Engineer: An arginine sits among lysines and aromatic rings on the strands of our target, the single-stranded DNA-binding protein of Staphylococcus epidermidis.

The target sequence is: MLNKIVIVGRMTKDAQIYEKEDNKIATFCVATERNYKDDNNEISTDYLLCKAFGKTATNIEKYTSQGTLVGITGQMRSRKYEKEGQTHFVTELYVETIKFMSPKNKNNETPSDNQFENNTYQPDDLEIIHI

The starting minibinder, 66 residues long, is: GISMAEFIADYMLHQAKQQLTPEQYEIFAKAIEKFYEERKDEDITYDQGFDYINYFDGLIDELANQ

This is the structural model for those sequences.
């Protein structure tokens, strides 16, 4: 069966990091905007819960913070629990690869000029993490 | 370094402590102790590790919403 997701979005907050010795888990949320406006002329945002292990988690800690633009591939996994006789589902993205598409700091020291001139071609935008 | 089973157990106990009452935590900790004893010698892959974490996150959710 096929289970693959590819998204581009922004970190909503710094990742929560759990580390012990050589092991690490990063837990974070990525906000990704729809490509259309709703009835109120507003763009809806989807908030995707993500987890990463190991070296991927280390690089997320190093190279991302609140607002960082990232490209992510991975698998969707779900869990369920019962509350008051009702089944509830939680679905998370388990990260396989990540691309860091903006500098860690929201103010990346580029001028506040047009996006196309400083789009993705900062030297630190070349840090791509593969599994 | 610690084994993947020990790491998962430590991580899940850390998560549980943030989300559960002390009474709920004790229930969860027994489940984690059993997991560790059953799996401590297993060579857990990353995919299996995600499966275990996903399962235990579900158990935390169940306990927290009782």

Analyst: Every structure here is predicted, so each binding outcome is computed rather than measured.

Engineer: The first candidate has Y11->F and D61->E. The binder's Y11, in helix 1, rests against target Y18 and I25. Its D61, in helix 3, touches target Y81 and forms a salt bridge with that arginine, R79. Does the pair weaken or strengthen predicted binding?

Analyst: It strengthens it, and both mutations carry forward. The old contacts remain, while F11 also reaches target K51 and E61 lies along R79. Glutamate's extra reach may help, but either mutation could be responsible.

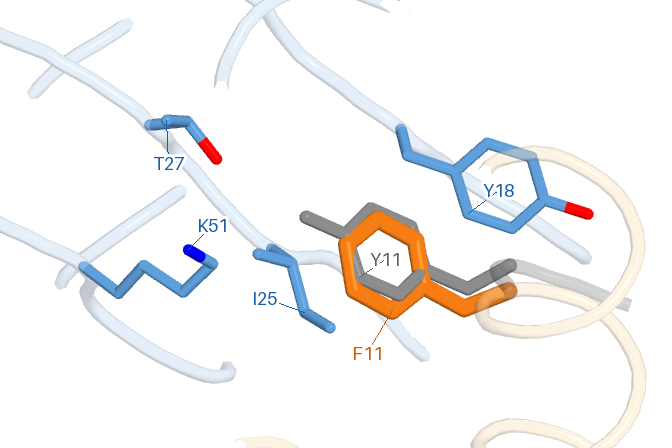
Y11->F beside target Y18, I25 and K51, with the old side chain gray, the new one orange and target residues blue. Each close-up shows one of several predicted models, with close polar atoms joined by dashes; some don't hold up in repeat predictions, and the text doesn't count them.

Engineer: E61->F and N65->V replace that glutamate and a helix 3 neighbor touching target Y81 and K83. Is this a stronger or weaker predicted binder than the running best?

Analyst: Far weaker, with no reliable placement on the target. Trading two polar side chains for hydrophobic ones removes a salt bridge to R79, which may be part of the cost.

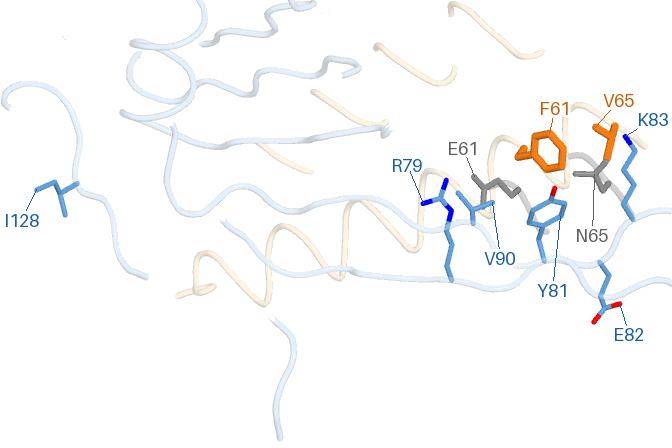
E61->F and N65->V near target R79, Y81 and K83.

Engineer: Take N54->D with E61->D, which shortens the acid beside target R79. Binder N54, in helix 3, hydrogen-bonds to target R79, Y94 and the S78 backbone. Is modelled binding enhanced?

Analyst: No, diminished. Both aspartates pair with R79, but D54 loses the backbone bond and sits near the target's negative E92. Aspartate lacks asparagine's hydrogen-bond donor, a plausible cause, though the mutation at 61 may contribute.

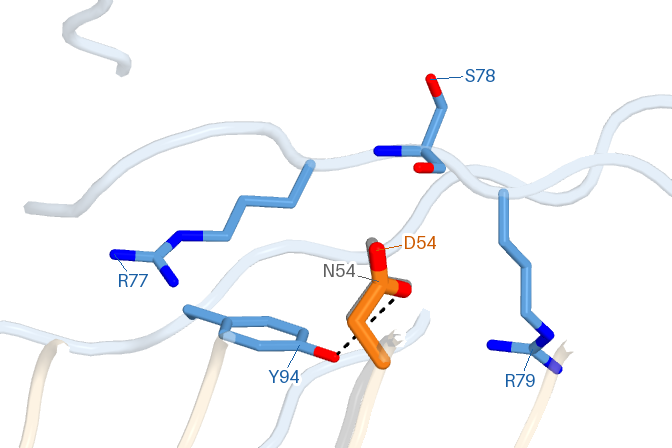
N54->D among target R77, S78, R79 and Y94.

Engineer: Next come E33->K and E62->T. Binder E33, in helix 2, has no lasting target contact. E62, in helix 3, touches target Y81 and E82 and bonds to the E82 backbone. Is predicted binding impaired?

Analyst: No, it's slightly enhanced, and both join the running best. T62 keeps the backbone bond and E82 contact, although binder F11 leaves target K51. Removing an acid beside E82 may ease repulsion, but the two mutations aren't separated.

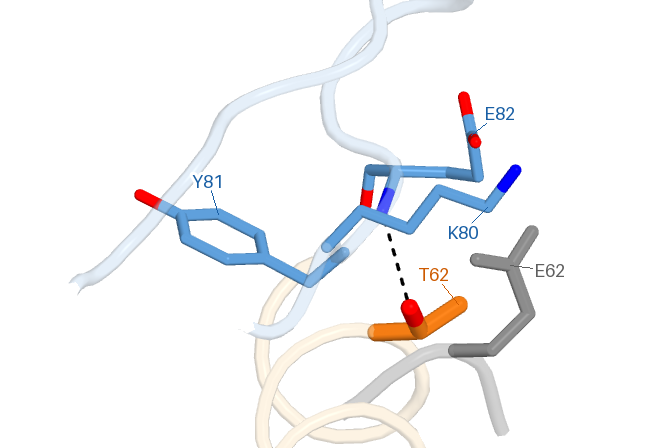
E62->T beside target K80, Y81 and E82.

Engineer: Binder D57, in helix 3, forms salt bridges with target K51 and R79, close to target E92. What happens to computed binding if we go with D57->E?

Analyst: It's roughly unchanged, so D57 stays. Glutamate has the same partners and the same like-charged neighbor, so added length seems to offer little.

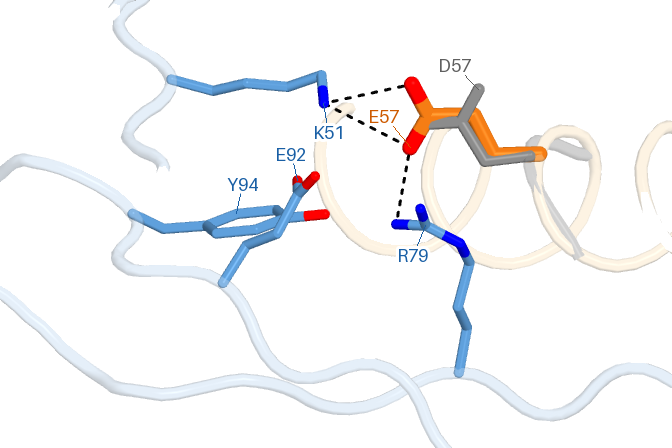
D57->E among target K51, R79 and E92.

Engineer: Binder G1, in the opening loop, bonds through its backbone to target E21, while E38 in helix 2 has no steady partner. With G1->S and E38->K, is the binder expected to hold on any differently?

Analyst: Not really, and neither is kept. S1 makes the same bond, which needs no particular side chain, and K38 stays off the interface.

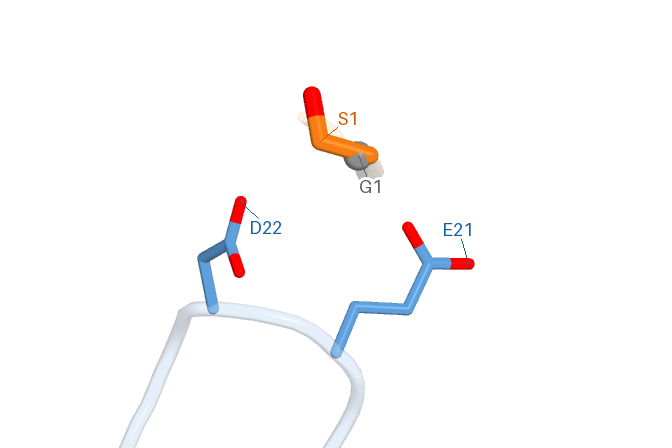
G1->S near target E21 and D22.

Engineer: Binder F50, in helix 3, nestles against target K51, A52, F53 and Y94, and T62 bonds to target E82. Do F50->L and T62->W weaken or strengthen predicted binding?

Analyst: They weaken it greatly, leaving no trustworthy bound arrangement. Tryptophan may be too bulky beside the target backbone, or leucine may fit poorly, but there are no dependable contacts to settle it.

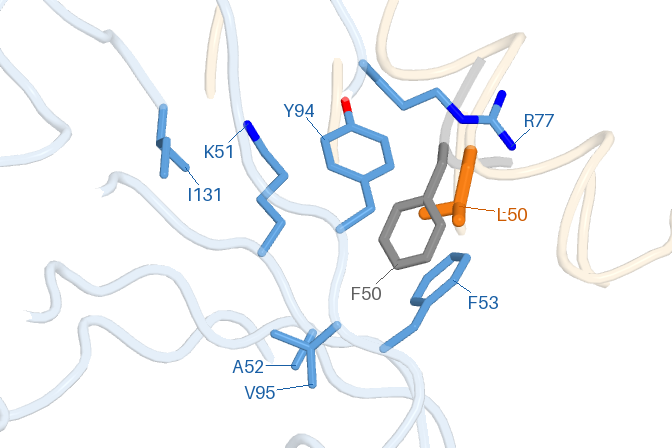
F50->L near target K51, A52, F53 and Y94.

Engineer: D57->F and E61->D alter both binder acids that pair with target R79, the first also pairing with K51. Is this candidate modelled as stronger or weaker than the running best?

Analyst: Weaker. F57 lies against K51 and R79 without salt bridges, D61 keeps its bridge, and binder F50 and I53 lose some packing. Removing one acid while shortening the other may loosen helix 3.

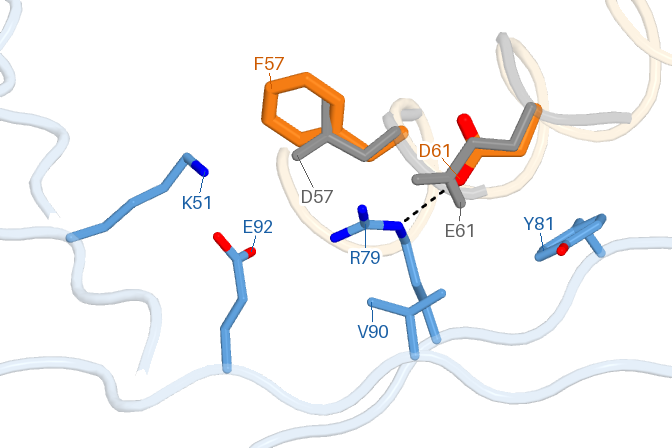
D57->F and E61->D beside target K51, R79, Y81 and E92.

Engineer: F50->G removes the ring resting on target F53 and Y94, and I53->V trims a helix 3 residue touching target K51 and F53. Is predicted binding enhanced?

Analyst: No, essentially unaltered, so the running best stands. G50 only grazes the target, while V53 keeps both partners. The ring appears dispensable here despite its contacts, which casts more suspicion on T62->W in the earlier pair.

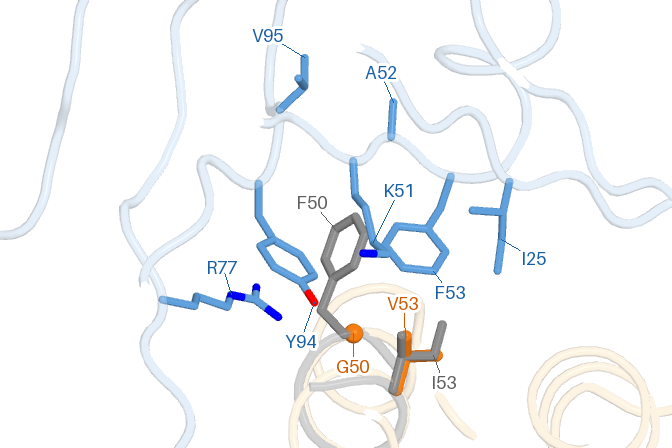
F50->G and I53->V near target K51, F53 and Y94.

Engineer: Binder M4, in helix 1, touches target F53, and D57 bridges target K51 and R79. Is computed binding impaired by M4->V with D57->Q?

Analyst: No, it's preserved, though neither is adopted. V4 still meets F53, and Q57 leans on R79 without salt bridges. Perhaps relief from target E92's repulsion offsets their loss, or new bonds from binder Y46 to the target backbone compensate.

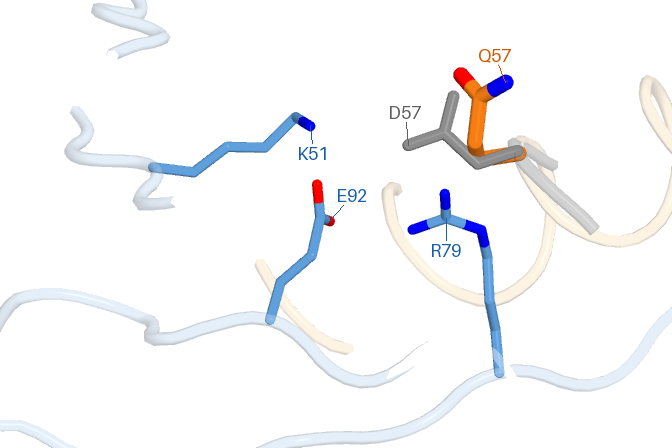
D57->Q among target K51, R79 and E92.

Engineer: What happens to predicted binding with I53->V and E61->D, shortening binder residues that face target K51 and F53, and R79 and Y81, respectively?

Analyst: Nothing much, and the running best remains. Both shorter side chains still reach their partners, which probably explains the tolerance.

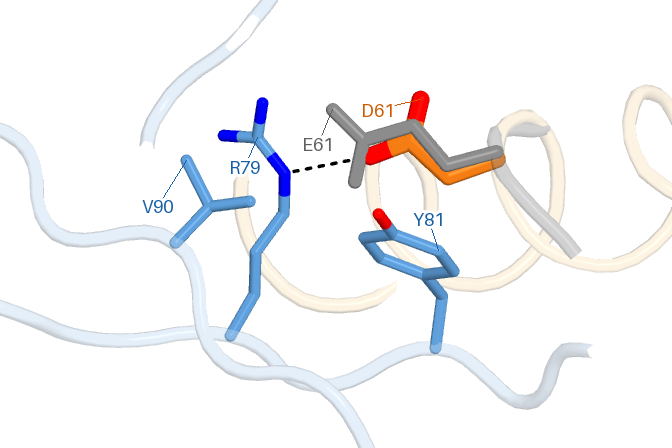
E61->D beside target R79, Y81 and V90.

Engineer: Binder E6, in helix 1, just brushes target K20, whereas N54 bonds to target S78, R79 and Y94. If we swap in E6->Y and N54->W, does the modelled hold change?

Analyst: Yes, it drops sharply, and the binder's position becomes uncertain. Tryptophan probably can't fit where asparagine makes those bonds. Both candidates replacing N54 so far fare worse, though each carries a second mutation.

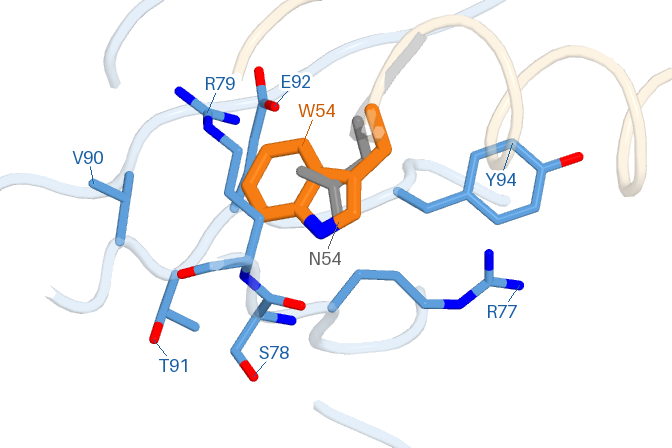
N54->W among target S78, R79, E92 and Y94.

Engineer: G1->S, at the backbone contact with target E21, now comes with Y52->F, at a helix 3 position with no regular target partner. Do they weaken or strengthen predicted binding?

Analyst: Neither; it's steady, and they aren't retained. S1 keeps the bond and F52 stays out of contact, so the lost hydroxyl seems unimportant.

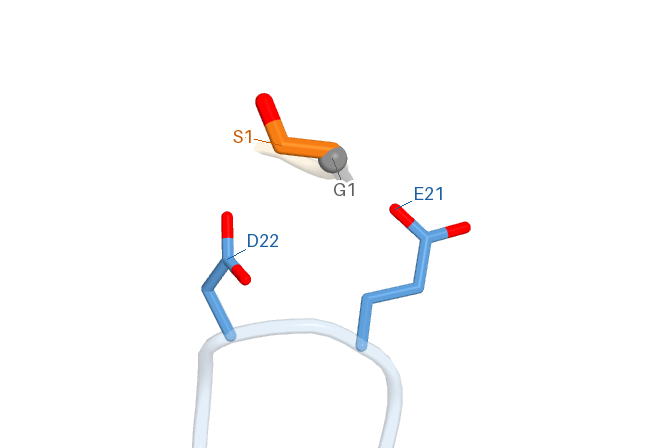
G1->S beside target E21 and D22.

Engineer: H14->D changes a helix 1 residue lying against target Y18, and E61->D shortens the acid at target R79 and Y81. Is the expected binding stronger or weaker than the running best's?

Analyst: About on par, so nothing carries forward. D14 still touches Y18 and D61 keeps both partners, suggesting that smaller residues suffice in this setting.

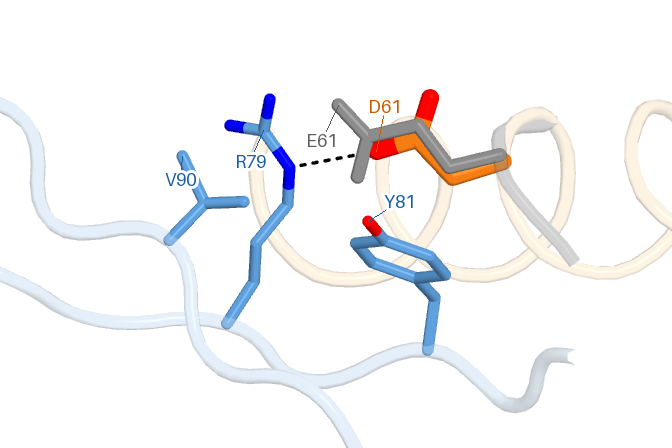
E61->D near target R79, Y81 and V90.

Engineer: Binder I2, in the opening loop, touches target K20 and E21 and makes backbone bonds to E21 and N23. E6 skims K20. Is predicted binding enhanced by I2->H and E6->Q?

Analyst: No, essentially unaltered, and both are left behind. Neither new residue keeps a stable contact, while binder F11 regains target K51. The loop's grip apparently contributes little.

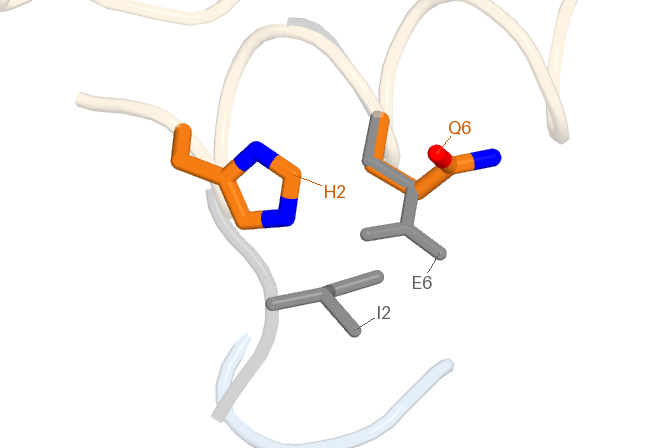
I2->H and E6->Q, with the old binder overlaid on the new pose and no target residue near enough to draw.

Engineer: Is modelled binding impaired by D57->F alone, giving up the salt bridges to target K51 and R79?

Analyst: No, it's slightly enhanced, making this the running best. The ring rests against K51 and R79, plausibly using their hydrocarbon stems while avoiding repulsion from target E92. The earlier, weaker F57 candidate differs only by E61->D, so glutamate's length does seem to matter when position 57 is phenylalanine.

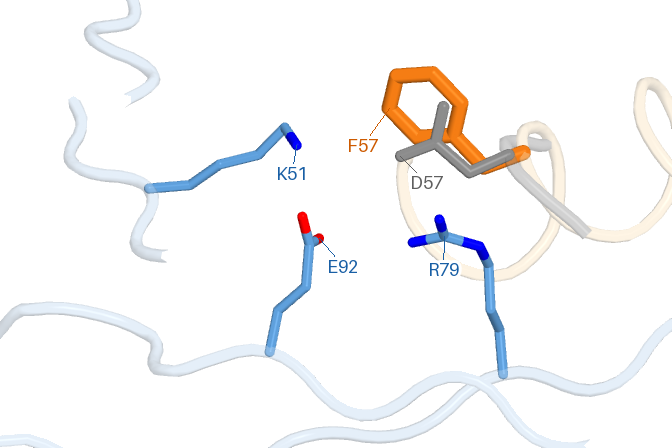
D57->F among target K51, R79 and E92.

Engineer: F57->D reverts that ring on target K51 and R79, and L59->K changes a helix 3 residue with no persistent target contact. What happens to predicted binding?

Analyst: It improves, and both are kept. D57 recovers its salt bridges and binder I53 again touches target K51, while K59 finds no steady partner. This candidate differs from the running best before D57->F only by L59->K, which points to the lysine. Its contacts don't explain the gain; an effect on the helix or overall charge is possible.

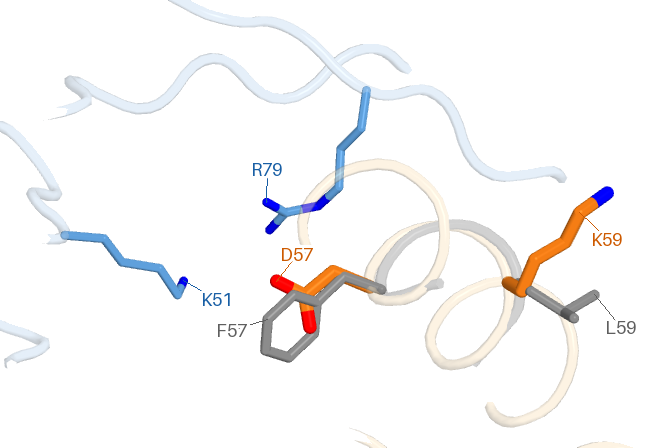
F57->D and L59->K with target K51 and R79.

Engineer: Binder G1 now only grazes target E21, and Q24 in helix 2 is off the interface. With G1->S and Q24->K, is the binder predicted to hold on any differently?

Analyst: Yes, its hold weakens, even though S1 makes a backbone bond to E21 and touches target D22. Binder Y46 loses target G54, and the new lysine has no stable partner. G1->S appears harmless in earlier pairs, so Q24->K is the likelier cause, but the contacts offer no clear reason.

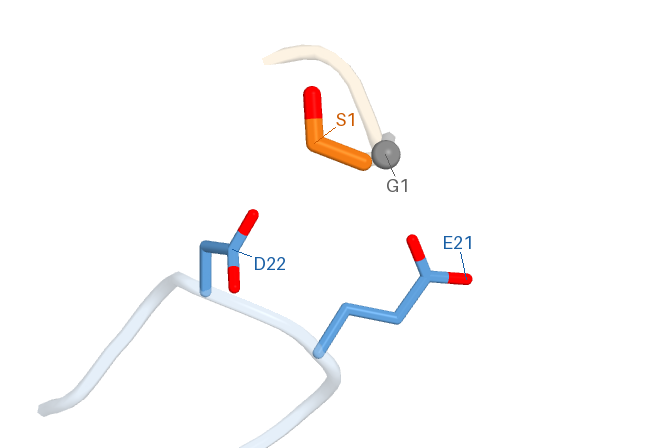
G1->S with target E21 and D22.

Engineer: Which design is best overall?

Analyst: The one carrying Y11->F, E33->K, L59->K, D61->E and E62->T. It is predicted to bind far better than the start, with moderate confidence in its interface.

Its sequence is: GISMAEFIADFMLHQAKQQLTPEQYEIFAKAIKKFYEERKDEDITYDQGFDYINYFDGKIETLANQ

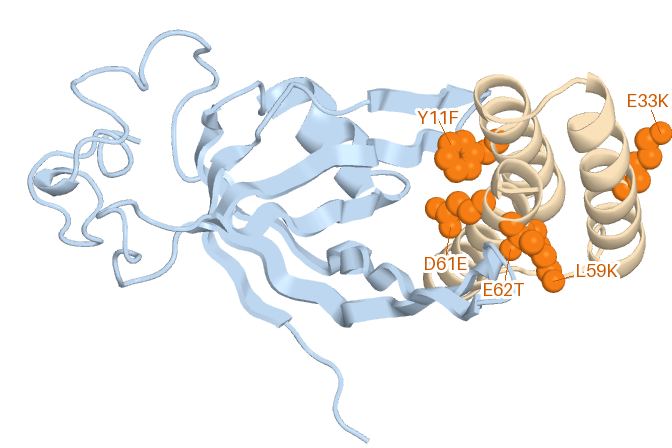
The whole final complex, with the target pale blue, the binder pale orange and side chains that differ from the start as orange spheres.

Engineer: So what does this target want from a binder?

Analyst: The predictions favor a helix 3 that surrounds target R79 with a small, neutral hydrogen-bonding residue at 54 and an acid at 61, preferably glutamate. Position 57 accepts an acid, glutamine or phenylalanine, perhaps because the target presents both charges there. A compact T62 bonds to the target's E82 backbone, and binder D47 and D51 pair with target R77, though those two acids are never varied.

Hydrophobic packing supplies much of the rest. Binder F7 and F11 cover target Y18 and I25, while M4, Y46, F50 and I53 gather around target F53, where some trimming is tolerated.

The predictions disfavor candidates with bulky aromatics at 54, 61 or 62, or an acid at 54 near target E92, although all of that evidence comes from paired mutations. They also favor lysine at 59, so positions outside the contact surface deserve attention too.